Shaping a minibinder against an ACT domain-containing protein

The target is an ACT domain-containing protein from unclassified Deltaproteobacteria. Its binding site is a surface of beta strands and adjoining loops, with hydrophobic and charged side chains close together. The binder is a 67-residue chain with three helices.

Target sequence: MKRFALTAIGPDRPGIIAAVTKALFEHDCNIEDSSMTSIEDEFSIILIMSVPSGGDAARLEAGLRDIERSMGLSIHFKELGERAQEGPPGNYLITLHGADKAGIVYKTTELLARMEVNITDLETKVIGSPPVYLMLIEAYIPEDANISLLEEELSALERALGVTISIKPIEDAEVL

Starting binder: QRRRRRRRRRLLSELYEVQEKLLEEFGFPSSFLDEVLEMAENSDPEDVEEFLEFLIKVYRRLKRLNQ

The predicted pose of the binder on its target:
Amino acid sequence: MKRFALTAIGPDRPGIIAAVTKALFEHDCNIEDSSMTSIEDEFSIILIMSVPSGGDAARLEAGLRDIERSMGLSIHFKELGERAQEGPPGNYLITLHGADKAGIVYKTTELLARMEVNITDLETKVIGSPPVYLMLIEAYIPEDANISLLEEELSALERALGVTISIKPIEDAEVL
Amino acid sequence: QRRRRRRRRRLLSELYEVQEKLLEEFGFPSSFLDEVLEMAENSDPEDVEEFLEFLIKVYRRLKRLNQ
């Protein structure tokens, strides 16, 4: 069995998931994980799947191309490398608000990368007129990391961008 | 117009409640929360609802509610 990622994007319409999963089922593919979203009228999905090694890849691809044409989708799939061990879940939440200006996501994520902080989830939203930018980052920060230095760097970013940032540890789900 | 004002008042009341929880349970900075509240108080009901949804999401993430 080989593992693949399949992505599909296009206009949101009924039956997309059924059509794609039907083609996968007909080729004995097993869906291991999936995530879908719709932003404005664009549908997108990512699937992680197991594909039989002796399967007819050309026939699967032809079926996917038929779905692309009939439903107006862009479908891609690629073989995944060796399964890496799953990383730890986020242990800190970083929130930001301020005036909507270019570079907020870039400068924030660049700082986190330099500090070797792993981002496990990122969401953004713009609200109102005048527009207010909101960002929420779930992150994993190793226990041996210098939290005080990260807080200093985030304060410098607040001043440089004119935004307000909070960083808080995420509460453990179970306590003994 | 009356309906919109009532809905707005209800949404702001809910937003205030979420802000109290963030402050009391997680020590969220009051300066951050006060700025969000001020922006919401100057917003139409639709935008107030979006601010409320944002703060609720922050709370749920900090609480690590199972899903």
């Amino acid at each position: 069995m080989k593992r693949f990622a399949l992505t599909a994007i296009g206009p949101d319409r009924p039956g997309i998931i059924a059509a794609v999963t039907k083609a996968l089922f007909e080729h004995d593919c097993n869906i291991e994980d999936s995530s879908m979203t719709s932003i404005e009228d664009e549908f997108s999905i990512i699937l992680i799947m197991s594909v039989p090694s002796g399967g007819d890849a050309a026939r699967l691809e032809a079926g996917l191309r038929d779905i692309e044409r009939s439903m107006g989708l862009s479908i891609h799939f690629k073989e995944l490398g060796e399964r890496a061990q799953e990383g730890p879940p986020g242990n800190y939440l970083i929130t930001l608000h301020g005036a909507d200006k270019a570079g907020i996501v870039y400068k924030t994520t660049e700082l986190l990368a330099r500090m070797e902080v792993n981002i496990t989830d990122l969401e953004t939203k713009v609200i109102g007129s005048p527009p207010v930018y909101l960002m929420l980052i779930e992150a994993y920060i190793p226990e041996d990391a210098n939290i005080s230095l990260l807080e200093e760097e985030l304060s410098a970013l607040e001043r440089a961008l004119g935004v307000t940032i909070s960083i808080k540890p995420i509460e453990d789900a179970e306590v003994l | 117009q009356r309906r919109r004002r009532r809905r707005r008042r209800r949404l702001l009341s809910e937003l205030y409640e979420v802000q109290e929880k963030l402050l009391e349970e997680f020590g969220f900075p009051s300066s951050f929360l006060d700025e969000v509240l001020e922006m919401a108080e100057n917003s139409d009901p639709e935008d107030v609802e979006e601010f409320l949804e944002f703060l609720i999401k922050v709370y749920r993430r900090l609480k690590r509610l199972n899903q």

Target residues at the site are numbered 90 and above, so lower numbers here belong to the binder. At the start, the binder's third helix lies across the target's L93, L134 and L136, while its second helix meets H97. Each round makes one swap in the running best and compares the two designs. Every structure, and every gain, loss or tie, is a computed estimate rather than a measurement.

Round 1 tries F51L in the third helix, where the phenylalanine rests against the target's I127, V132 and L134. The swap is predicted to weaken binding and is dropped. Leucine touches only I127, and the binder shifts on the target. The smaller side chain probably cannot span the hydrophobic patch that the ring covers.

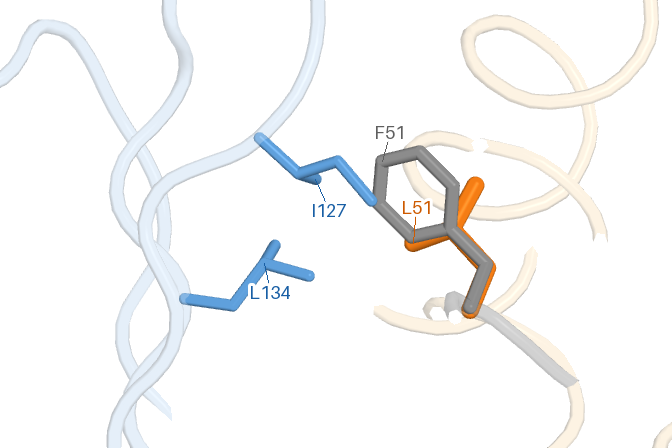
F51L near the target's I127 and L134, with the old binder laid onto the new pose, the old side chain gray, the new one orange and target residues blue. In every panel, a dashed line is a polar contact in that particular model; the description keeps to bonds found in a majority of the models.

Round 2 moves one turn along the helix with F54I, replacing a ring that lies on the target's L134, M135 and L136. This variant ranks far lower, so the starting design stays. Isoleucine keeps L134 and picks up K125, but loses M135 and L136. A short, branched side chain seems a poor substitute for a flat ring against this strand.

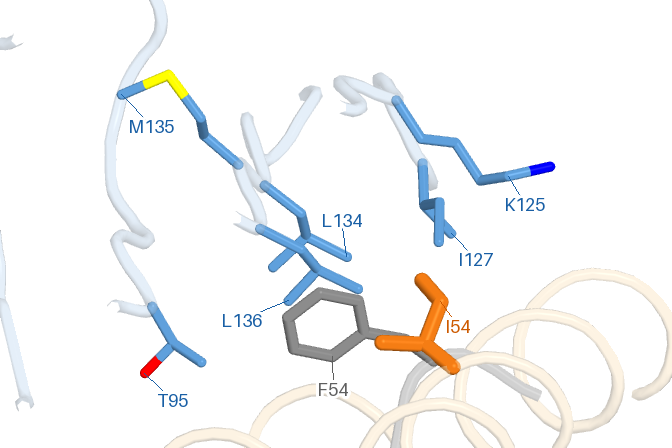
F54I with the target's K125, L134, M135 and L136.

In round 3, F54Y replaces the same ring on L134, M135 and L136. The result is a better predicted binder and becomes the running best. Y54 packs against L134 and hydrogen-bonds to the backbone of M135, although the binder's F28 and F32 lose contact with T95. The likely advantage is that tyrosine keeps the ring while adding a hydroxyl that can reach the target's main chain.

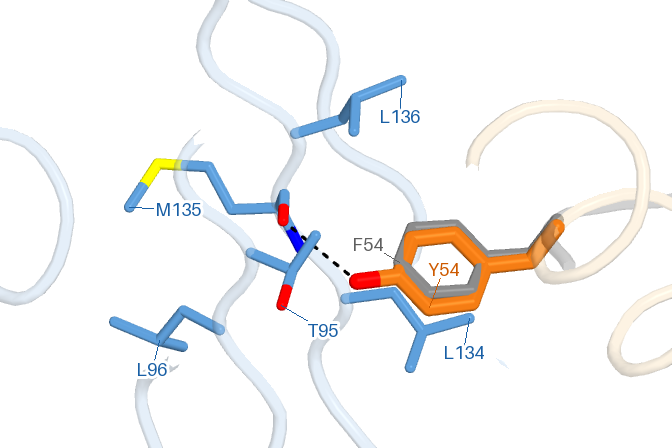
F54Y with the target's L96, L134, M135 and L136.

Round 4 repeats F51L with Y54 in place, again removing the ring that touches the target's I127, V132 and L134. It ranks lower than the running best and is discarded. Leucine now reaches I127 and L134 but still misses V132. The same outcome in both backgrounds suggests that this position needs the larger hydrophobic surface.

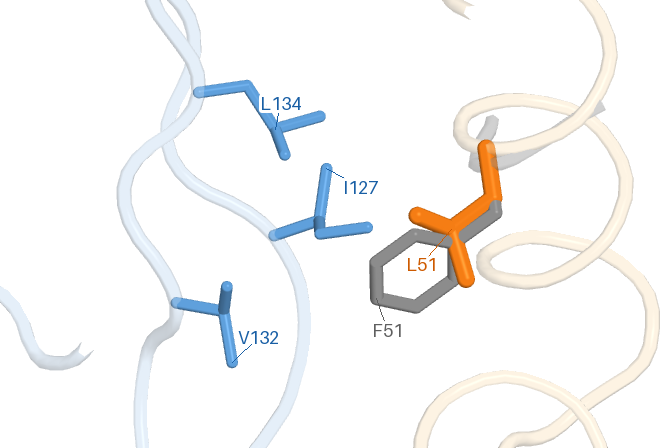
F51L with the target's I127, V132 and L134.

Round 5 tests F28L in the loop after the first helix, where F28 sits against the target's S166 and K168. The swap is predicted to destabilize the complex and is not kept. L28 retains only K168, and the backbone hydrogen bond from the binder's F26 to K168 disappears, as does Y54's bond to M135. The ring may help seat the loop and, through it, the rest of the binder.

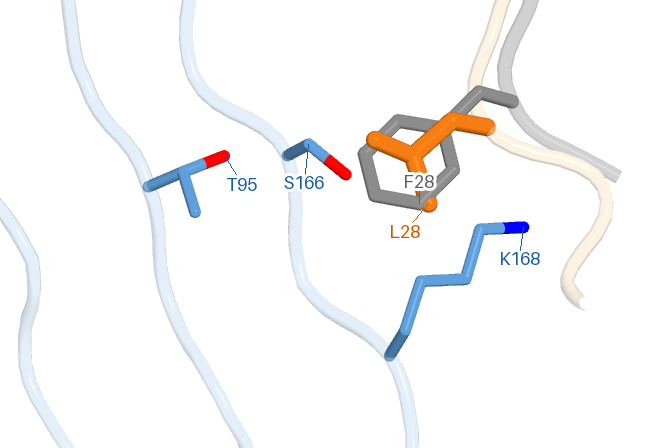
F28L with the target's T95, S166 and K168.

Round 6 puts a small amide, through F51N, in place of the ring contacting the target's I127, V132 and L134. Predicted binding weakens sharply, and F51 stays. The variant yields no reliable bound structure, so its contacts cannot be read. Asparagine plausibly gives up even more hydrophobic surface than leucine, while bringing a polar group to a nonpolar patch.

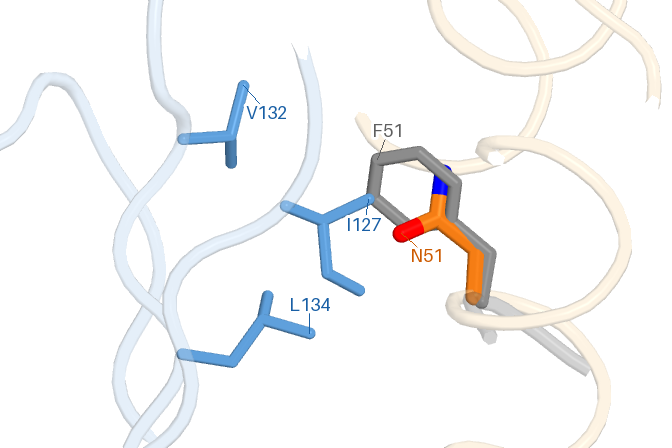
F51N laid onto the earlier design's pose, with the target's I127, V132 and L134.

Round 7 makes K57N in the third helix, where lysine forms a salt bridge with the target's E123 and leans on L136. The two designs rank about level, and the running best is unchanged. Asparagine hydrogen-bonds to E123 and still touches L136, so a neutral polar partner appears to be enough here.

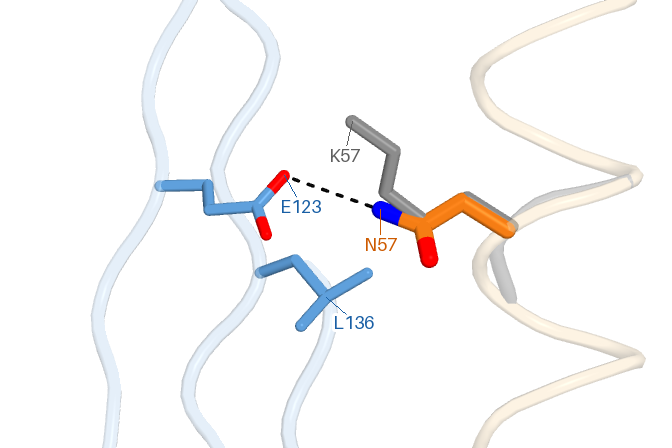
K57N with the target's E123 and L136.

Round 8 introduces S43Y in the loop between the second and third helices, where serine has no consistent contact with the target. The swap is predicted to strengthen binding, and the design carrying Y43 and Y54 becomes the running best. Y43 lies against the target's G128, P130 and V132 and hydrogen-bonds to the P130 backbone. The binder's D47 also gains a hydrogen bond to the G128 backbone. The longer side chain probably helps by extending the interface onto a target loop, where glycine leaves room and proline offers a surface for a ring.

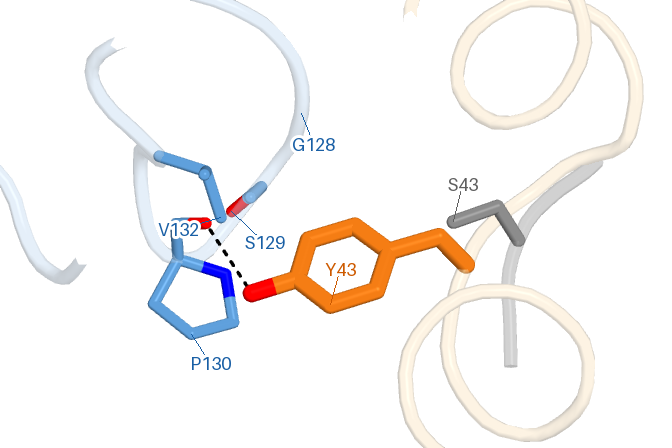
S43Y with the target's G128, S129, P130 and V132.

Round 9 tries Y43D, exchanging that ring on G128, P130 and V132 for a short acid. This is a poorer predicted binder, so Y43 remains. Aspartate only grazes G128 and S129, and D47's hydrogen bond to G128 is lost. Like serine, it seems too short to cover the loop.

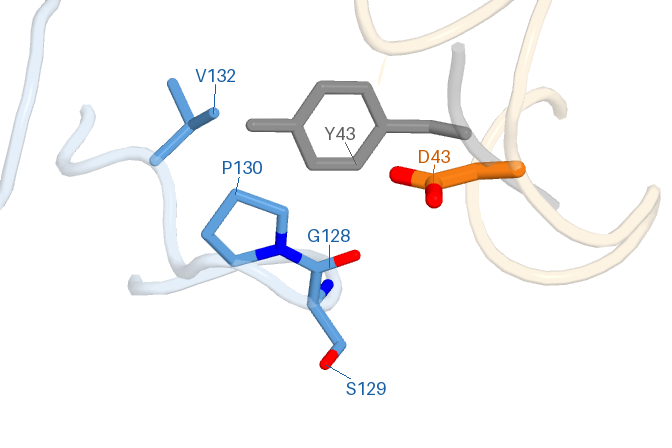
Y43D with the target's G128, S129, P130 and V132.

Round 10 makes S31N in the second helix, at a serine with no lasting target contact. Predicted binding is essentially unchanged, and the swap is not adopted. Asparagine does not engage the target either. Nearby, the binder's F32 gains contacts while E35 loses its hydrogen bonds to H97 and T164, changes that may offset each other.

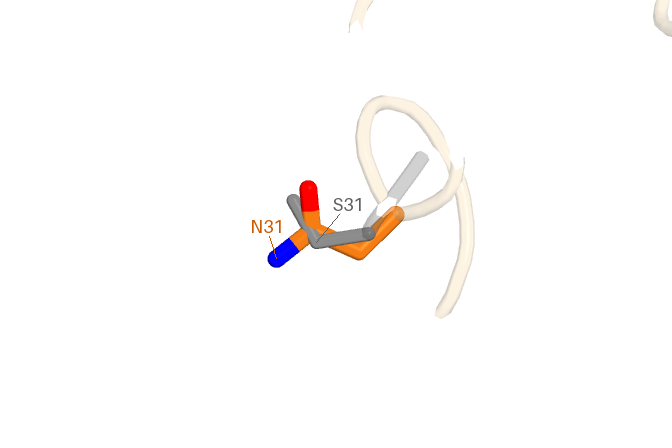
S31N, with no target residue close enough to be drawn.

Round 11 tests E50V in the third helix, where glutamate lies along the target's K125 and I127 and forms a salt bridge with K125. The variant ranks about the same, leaving the running best in place. Valine touches both residues without the salt bridge, and the binder's M39 and D47 gain contact with I127. Either the charge pair adds little or the extra packing makes up for it.

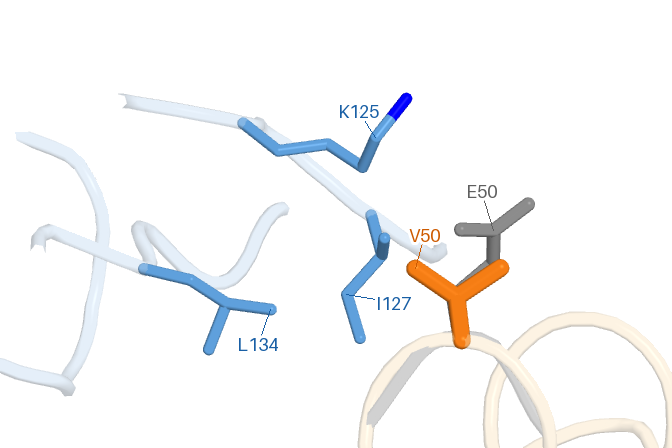
E50V with the target's K125, I127 and L134.

In round 12, F32Q replaces a ring in the second helix that rests on the target's H97. It is predicted to weaken binding and is set aside. Q32 makes a backbone hydrogen bond to H97 and touches T164, but the binder's E35 loses its hydrogen bonds to both. Those bonds also vanish with S31N at no clear cost, so the missing ring is the likelier cause.

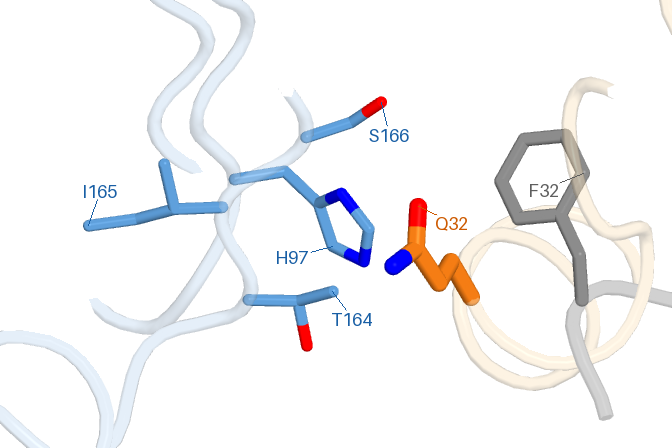
F32Q with the target's H97, T164, I165 and S166.

Round 13 tries R61Y in the third helix. The arginine packs against the target's L93 and L136 and forms salt bridges with D121, E123 and E138. The variant ranks much lower, and R61 stays. Tyrosine keeps the leucine contacts, touches E138 and hydrogen-bonds to D121 and E123, but it has no positive charge. Neutral hydrogen bonds apparently cannot replace a cation within this acidic cluster.

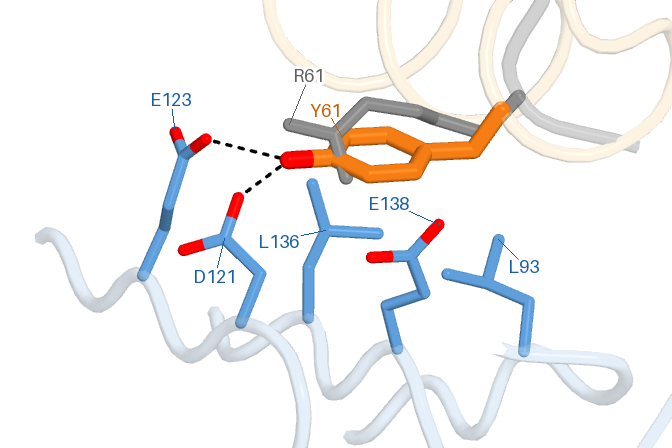
R61Y with the target's L93, D121, E123, L136 and E138.

Round 14 makes R64I just beyond the third helix, where arginine touches the target's I170 and A173 and hydrogen-bonds to the E171 backbone. The swap is predicted to destabilize the complex greatly and is dropped. Isoleucine keeps I170 and has a main-chain hydrogen bond to E171, but loses A173, and the binder's K63 loses its salt bridge to E171. A long, positive side chain probably suits this acidic loop and helps position its own neighbors.

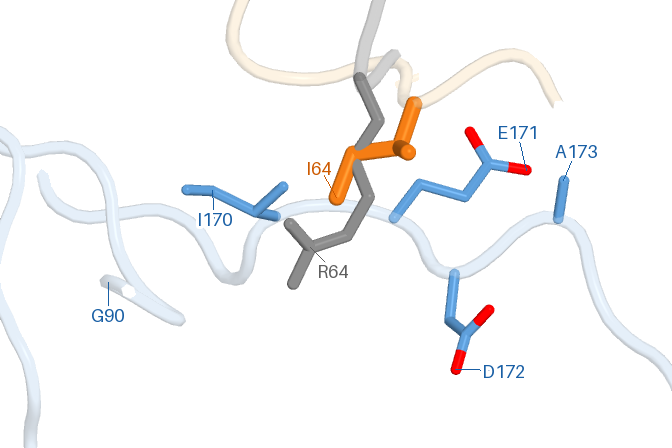
R64I with the target's I170, E171, D172 and A173.

Round 15 tests L62I at the end of the third helix. The leucine contacts the target's L93, K168 and I170, and its backbone hydrogen-bonds to that of E171. The isomer is a poorer predicted binder and is not carried forward. I62 loses I170 but keeps the rest, while the binder's F26 leaves E171. Branching closer to the backbone likely spoils the fit.

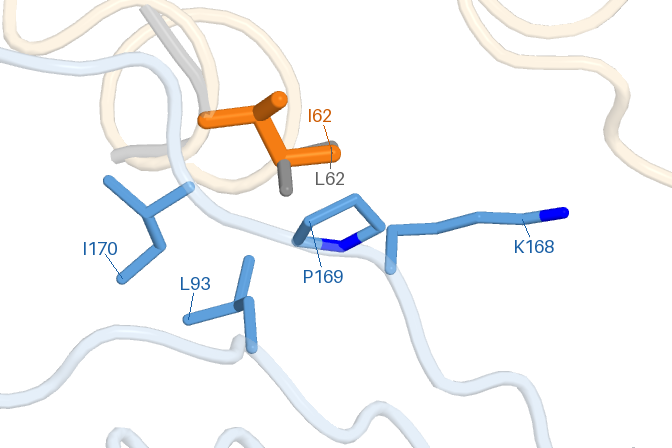
L62I with the target's L93, K168, P169 and I170.

Round 16 tries E50W at the glutamate that lies on the target's K125 and I127 and pairs with K125's charge. Predicted binding is far weaker, so E50 stays. Tryptophan touches both residues but forms no salt bridge, and the binder's Y54 loses its packing on M135. Valine gives up the same salt bridge without penalty, which points to bulk as the problem, though the contacts alone do not explain so large a drop.

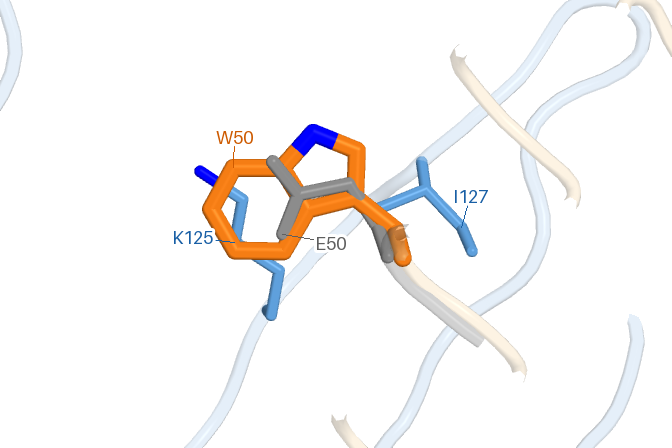
E50W with the target's K125 and I127.

The overall best is S43Y/F54Y, which ranks far higher than the starting design and has a confidently predicted interface.

Final binder: QRRRRRRRRRLLSELYEVQEKLLEEFGFPSSFLDEVLEMAENYDPEDVEEFLEYLIKVYRRLKRLNQ

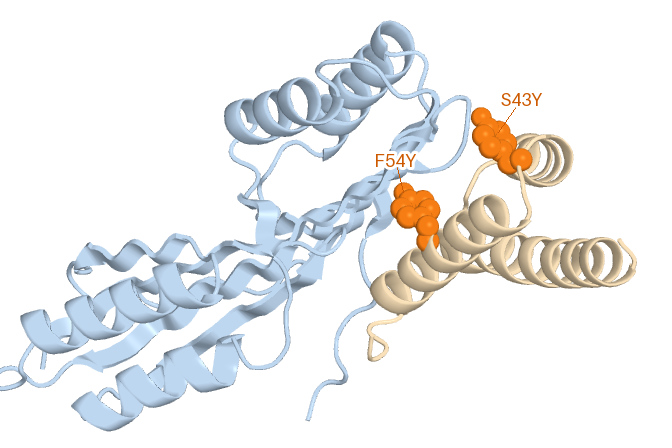
The whole final complex, with the target pale blue, the binder pale orange and the side chains changed by S43Y/F54Y as orange spheres.

Against this target, the predictions favor tyrosine at binder positions 43 and 54, where a ring can both pack and hydrogen-bond to the target's backbone, at the P130 loop and at L96 and M135 respectively. They favor phenylalanine at 51 over L134, at 28 against S166 and K168, and at 32 against H97. They also favor arginine at 61 for the acidic cluster of D121, E123 and E138, and leucine at 62 with arginine at 64 for the loop from I170 to A173. Binder positions 31 and 57 tolerate asparagine, and 50 tolerates valine. The changes to avoid, on these predictions, are shrinking the aromatic side chains, making 51 polar, removing the positive charge at 61 or 64, putting isoleucine at 62, and placing a bulky ring at 50.